Mutating a nanobody against a Bacillota cupin

The target is a cupin domain-containing protein from Bacillota: MVKRPEDMRKESIHELKGGRGTIELEHFFEEEDFCGKGRLYGISIIHPGDSIGMHRHEGEQEAYFILEGEAHYNDNGREVQLNPGDFTLCRDGESHAIANQGDTDLKYVAMIMYT

The starting binder is a nanobody (VHH): QVQLVETGGGLVQPGGSLRLSCTASGFTLRNYDMRWVRQAPGKGLEWLSGIKARRDYITYADSVKGRFTISRDNAKNTLYLQMNSLQPDDTAVYFCAAEDERYSLGDDYVDQYQYWGQGTQVTVSS

A model of the two together, with the target as the first chain:
Amino acid sequence: MVKRPEDMRKESIHELKGGRGTIELEHFFEEEDFCGKGRLYGISIIHPGDSIGMHRHEGEQEAYFILEGEAHYNDNGREVQLNPGDFTLCRDGESHAIANQGDTDLKYVAMIMYT
Amino acid sequence: QVQLVETGGGLVQPGGSLRLSCTASGFTLRNYDMRWVRQAPGKGLEWLSGIKARRDYITYADSVKGRFTISRDNAKNTLYLQMNSLQPDDTAVYFCAAEDERYSLGDDYVDQYQYWGQGTQVTVSS
């Protein structure tokens, strides 16, 4: 299977995890593609000033890979700036948040795997 | 519309058992993170247990681990809580709740749950 950007299912989520504004998702996988092993694999887009709120993962872990822009990332209470090429993993039982405090779109690959 | 209805509460002696049921209508229970919560007289909400959408990942609060068992029957669109070894401090109104996993902050963030039942009273008394 090959999927071009225009063919990916797009989803807008308002105030995701209690954050600010609207997060745009471009899904690589649909439910059947995960084979029961996850629930998210795609591109996440966060506009300037927008964010995903602080949340804990349980029975799953989430990885980010930064493609474009700058991220203000909270890693279990430790704040860190992320740049293109940086990778994060929020493990089962851990918490994280991500915000765009810059003036261009933040784009990253997001993946949630079940543990 | 969307509704959750708890049943199975009542009066029970210390050491006794009860099984609570929570029947969903207006949505498919399997597709939501499902949770049991209680509120003792004059107390705040206490998360007890959860089961994740679409899979059998189950969690318990330390206060009930080993005594309570969460389960669901997708054919009946019903969530259960088996409560064993009940003690007087288990006296509370018991609620089931549902949450879309995209908005869940964590199992114990009870103030953020999306849908709630009206509750069922459990009283543990001699």

The site on the target includes a stretch from E11 to G18, where nonpolar I13 and L16 lie among charged residues, and an acidic stretch from M54 to E60 that also carries the basic R56. Target R39, D92 and Y114 complete it. Numbering is sequential along each chain and follows no antibody scheme. All structures here are predicted, and every binding outcome is computed from them, not measured. Each variant is built from and compared with the incumbent, the best design so far.

1. S104T/L105I/D107G alters CDR3. The backbones of binder S104, L105 and D107 hydrogen-bond to target K17, R56 and E58 respectively, and L105 also rests against K17. The predicted effect is strongly negative. No reliable binding mode emerges, perhaps because two β-branched residues and a flexible glycine disturb a loop that binds through its backbone.

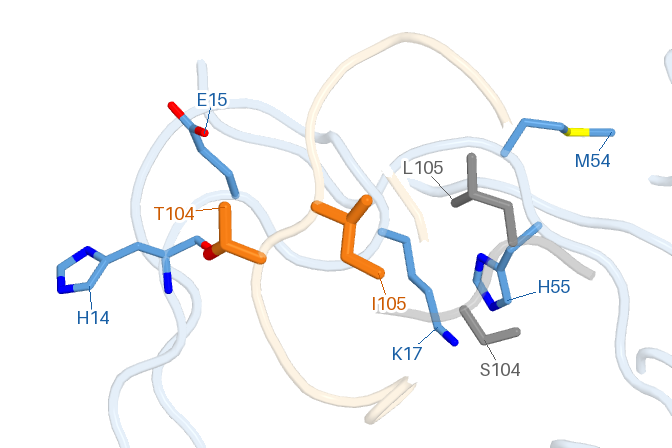
L105I/S104T is laid onto the earlier pose near target K17, M54 and H55, with old side chains gray, new ones orange and target residues blue. The close-ups each come from a single predicted structure, whose polar contacts are dashed; a bond that most other predictions lack is treated as absent in the text.

2. Y57N/L105S replaces L105 together with Y57 of CDR2, which lies against target E58 and G59 and hydrogen-bonds to the G59 backbone. This variant is predicted to bind much more weakly. Its placement is uncertain, and the two small polar side chains probably offer too little packing surface.

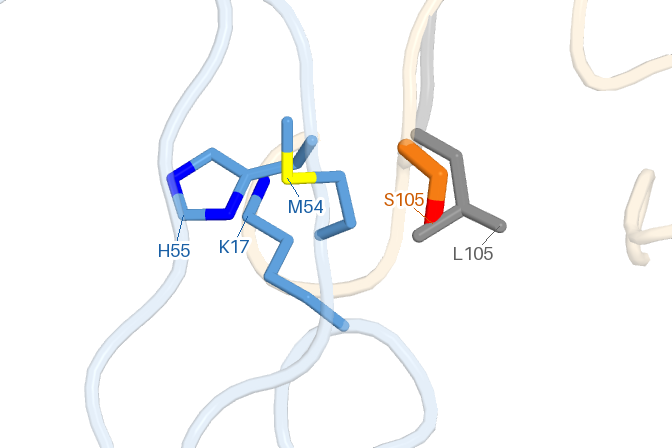
L105S is shown beside target K17, M54 and H55.

3. Y57D/Y103F/G106K changes Y57 and two CDR3 residues: Y103, which contacts target I13 and L16, and G106, which grazes target R56 and E58. The result is a far poorer predicted binder, with no dependable contacts to inspect. An aspartate near target E58 may be repelled, but the lost hydroxyl or the bulk replacing glycine could also matter.

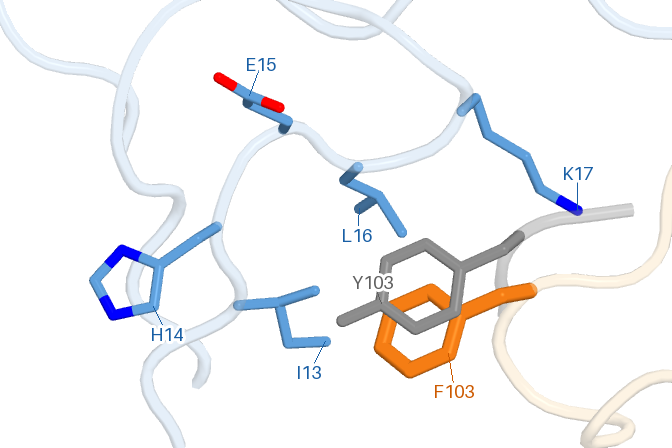
Y103F is laid onto the earlier pose beside target I13 to K17.

4. R55K/Y57R pairs the tyrosine over target E58 and G59 with its CDR2 neighbor. Binder R55 forms a salt bridge with target E60, hydrogen-bonds to the G59 backbone and leans on Y114. Predicted binding is much weaker, and the complex has no well-defined arrangement. Positive charge alone apparently cannot replace the shape and hydrogen bonding of the original pair.

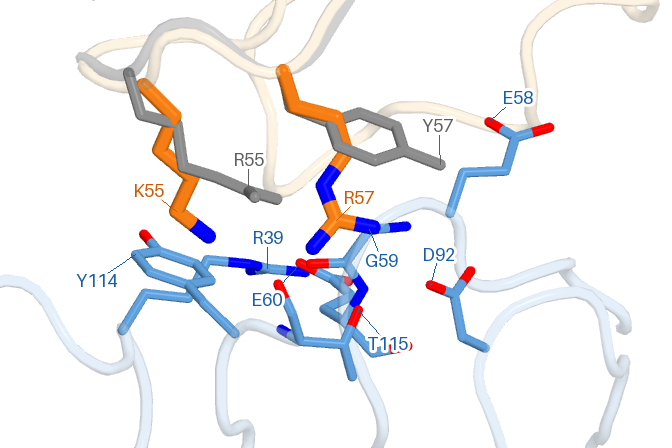
R55K/Y57R is overlaid on the earlier pose near target E58, G59, E60 and Y114.

5. S104F/L105N replaces two adjacent binder residues that contact target K17. The predicted effect is large and negative, so the starting design remains the incumbent. The variant cannot be placed with confidence. Phenylalanine may crowd the loop, and asparagine may be a poor partner for the hydrocarbon stem of K17.

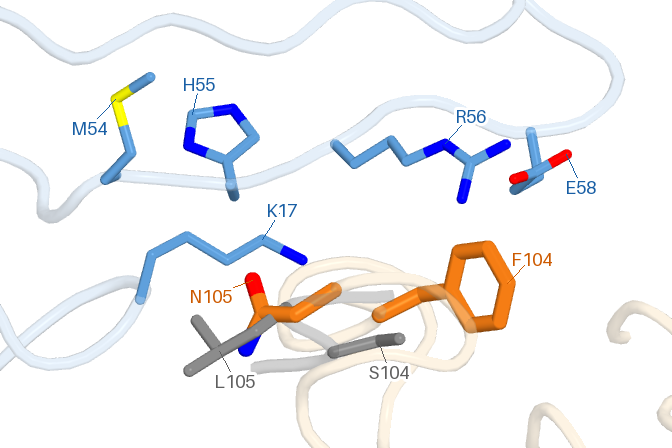
S104F/L105N appears with target K17, R56 and E58.

6. R102D/D107I changes two CDR3 charges. Binder R102 forms a salt bridge with target E11, while D107 lies against the similarly charged target E58. The variant is predicted to bind more tightly and becomes the incumbent. D102 nestles against target I13 and L16 and makes a backbone-to-backbone hydrogen bond with K17, which may outweigh its nearness to acidic E11. I107 keeps the packing and backbone bond to E58 without the repulsion. This comparison cannot divide the credit between the mutations.

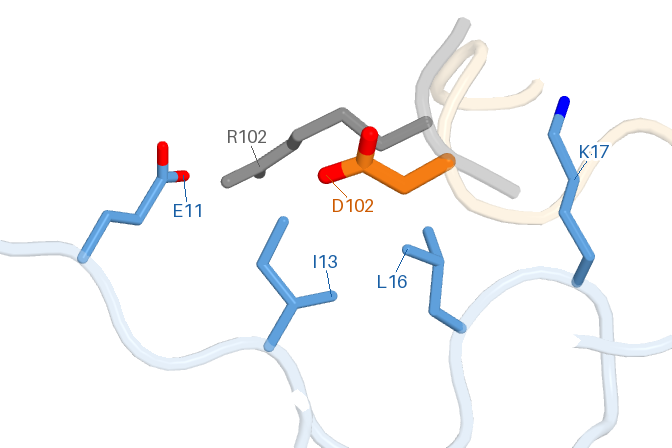
R102D is shown among target E11, I13, L16 and K17.

7. L29I/R30Y/I107D alters CDR1 and restores aspartate where I107 meets target E58. Binder L29 has no persistent target contact, and R30 only brushes target E31. The predicted effect is positive, and all three mutations are carried forward. Neither new CDR1 residue holds a steady contact, and D107 again sets like charges together. Binder R55 no longer sits close to positive target R39, but the contacts do not clearly explain the gain.

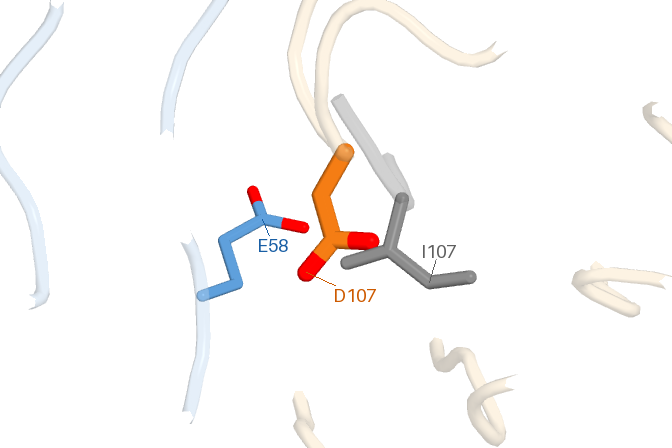
I107D is shown next to target E58.

8. D102Y/L105G replaces the aspartate lying on target I13 and L16 and the leucine lying on target K17. The variant is a much poorer predicted binder. Y102 retains the earlier packing and backbone bond and adds a hydrogen bond to target E11. G105 keeps its backbone bond to target R56 but loses the K17 packing. That loss, with a looser loop, is a plausible cause, although the tyrosine may contribute.

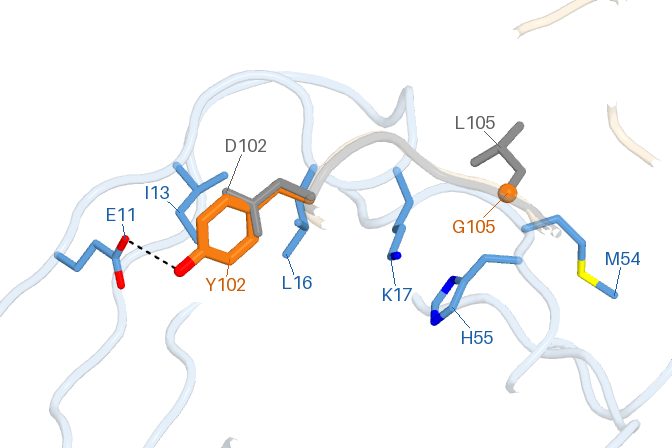
D102Y/L105G appears with target E11, I13, L16 and K17.

9. E101Y/D107Y/D108S removes three CDR3 acids. Binder E101 forms a salt bridge with target R39, D108 forms another with target R56, and D107 contacts target E58. Much weaker binding is predicted, without a trustworthy pose. Losing both ion pairs may cost more than is gained by easing repulsion near E58.

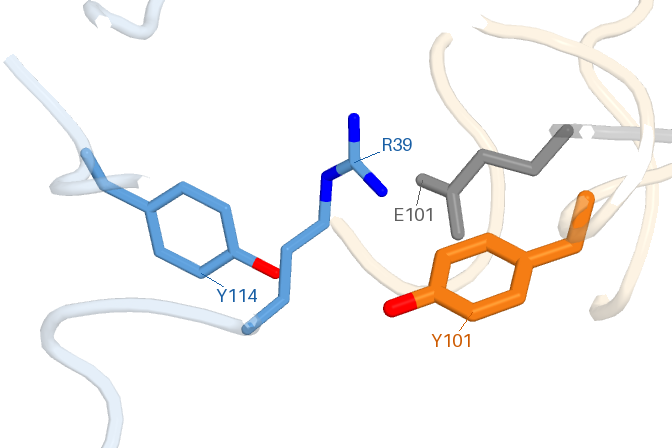
E101Y is laid onto the earlier pose beside target R39 and Y114.

10. Y57S/L105K changes the side chains that cover target E58 and G59 and target K17, respectively. The predicted effect is negative. S57 scarcely reaches its partners, and binder R55 loses its hydrogen bond to G59. K105 preserves both the K17 packing and the backbone bond to target R56, suggesting that its long hydrocarbon stem can partly stand in for leucine.

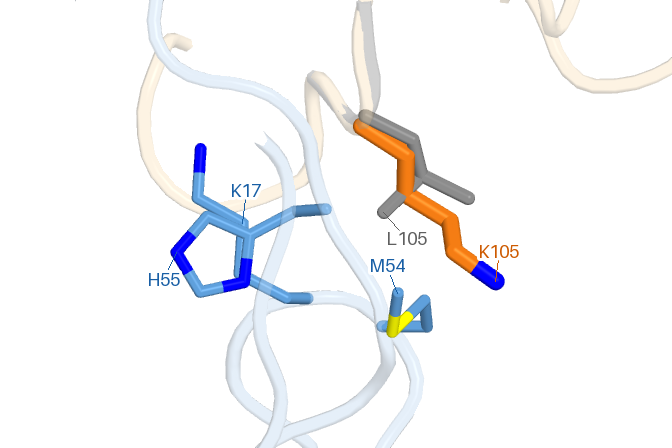
L105K is shown beside target K17, M54 and H55.

11. E101Y/D102A/Y109D changes the partner of target R39, the residue against target I13 and L16, and a CDR3 tyrosine that skims target M54 and R56. This combination is predicted to bind far more weakly. Y101 still touches R39 but cannot form the salt bridge, A102 loses the nonpolar packing, and D109 makes no lasting contact. Both backbone bonds to target K17 survive, which suggests that the side chains also matter.

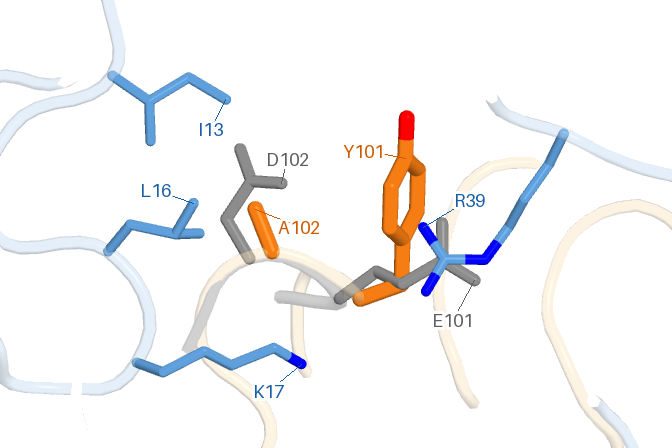
E101Y/D102A appears with target I13, L16, K17 and R39.

12. Y57T/Y103D/Y109R removes three binder tyrosines. In the incumbent, Y103 hydrogen-bonds to the backbone of target H14 and rests on E15, while Y57 covers target E58 and G59 and Y109 is peripheral. The predicted effect is severely negative, and no convincing pose is found. Lost aromatic packing and a new acid near E15 are both possible causes.

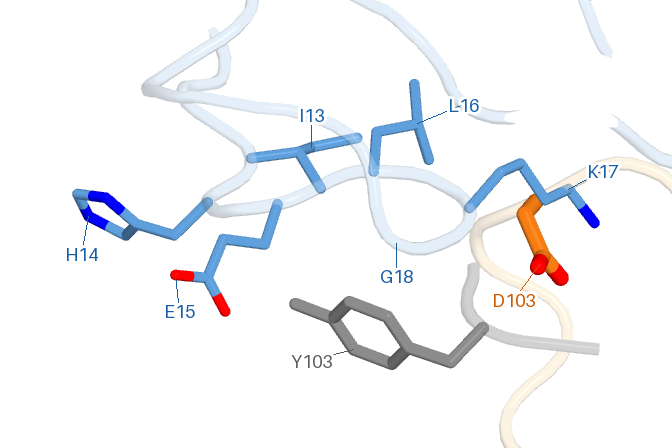
Y103D is overlaid on the earlier pose beside target I13 to G18.

13. S104N/D108N changes a serine whose backbone bonds to target K17 and an aspartate that pairs with target R56 near E58. Predicted binding is essentially unchanged, and the incumbent stays. N104 keeps the backbone bond, N108 has no stable contact, and binder K52 gains packing against E58. Relief of repulsion may offset the lost salt bridge.

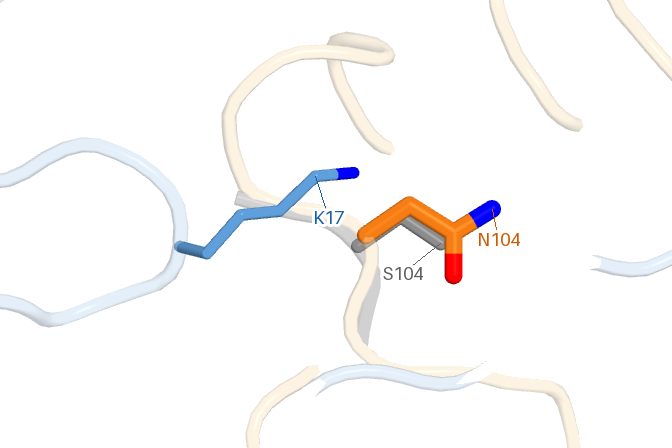
S104N is shown next to target K17.

14. Y57K/S104Y replaces the ring over target E58 and G59 and the serine at target K17. A far poorer predicted binder results. K57 contacts only G59, while Y104 keeps its K17 bond and reaches E58. Binder D107 loses both its packing and its backbone bond to E58, so the new ring may be displacing it.

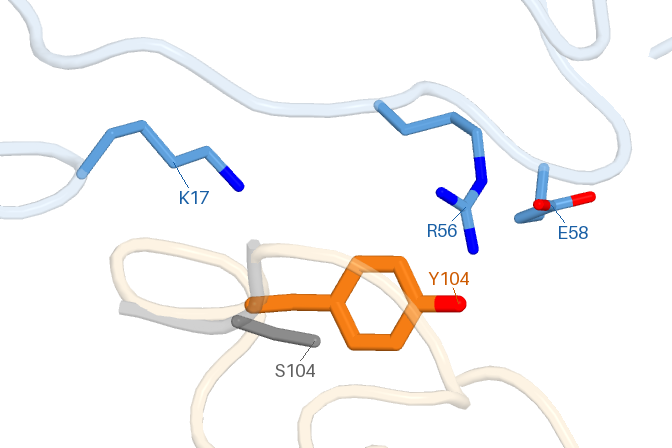
S104Y appears with target K17, R56 and E58.

15. E101Y/D102P/Y109D changes the two acids whose backbones hold target K17, plus the tyrosine bordering target M54 and R56. The variant is predicted to bind much more weakly. The nanobody adopts a different pose, with Y101 against target L40 and neither P102 nor D109 in steady contact. Proline restricts the backbone and lacks an amide hydrogen, which may help break the pairing with K17.

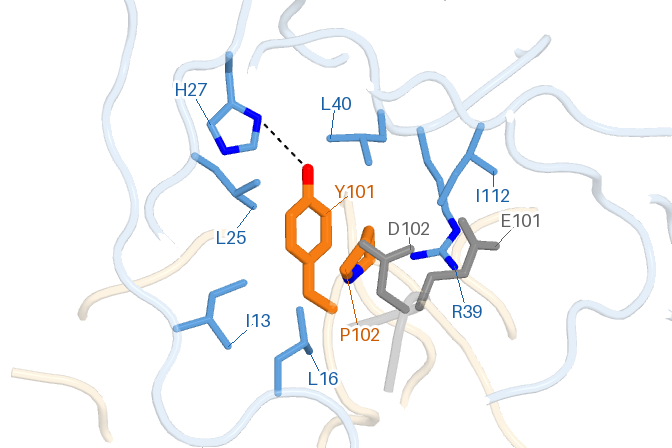
E101Y/D102P is shown near target I13, L16, R39 and L40, with the old binder laid onto the new pose.

The best design overall is variant 7, a far better predicted binder than the start, with a confidently modelled interface. Its net mutations are L29I/R30Y/R102D, and its sequence is: QVQLVETGGGLVQPGGSLRLSCTASGFTIYNYDMRWVRQAPGKGLEWLSGIKARRDYITYADSVKGRFTISRDNAKNTLYLQMNSLQPDDTAVYFCAAEDEDYSLGDDYVDQYQYWGQGTQVTVSS

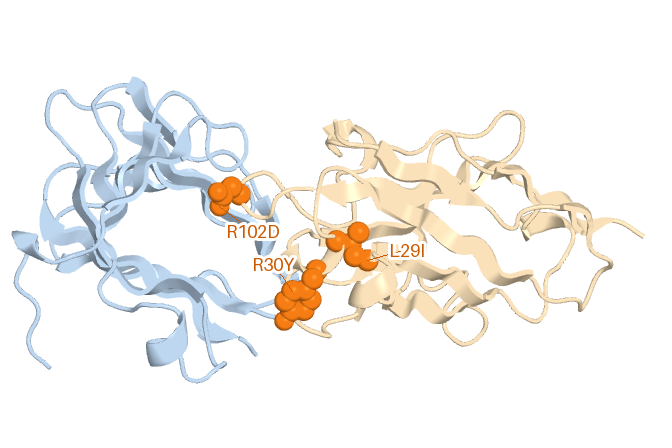
The final complex shows the target in pale blue and the binder in pale orange, with side chains that differ from the start as orange spheres.

Against this target, the predictions favor a CDR3 whose backbone hydrogen-bonds to target K17 through binder positions 101, 102 and 104, to R56 through 105, and to E58 through 107. The favored side chains are an acid at 101 for target R39, aspartate at 102 against target I13 and L16, tyrosine at 103 beside target H14 and E15, and leucine at 105 along K17. Position 104 appears to accept serine or asparagine, and the salt bridge from 108 seems dispensable. In CDR2, the predictions favor arginine at 55 for target G59 and Y114, and tyrosine at 57 over E58 and G59.

They disfavor replacing binder Y57, E101, Y103 or L105, placing an aromatic ring at 104, or putting proline at 102. Each of those changes comes with other mutations, so its individual cost is an inference. Overall, preserved packing and backbone hydrogen bonds appear to be a better guide to predicted binding than matching every charge on the target.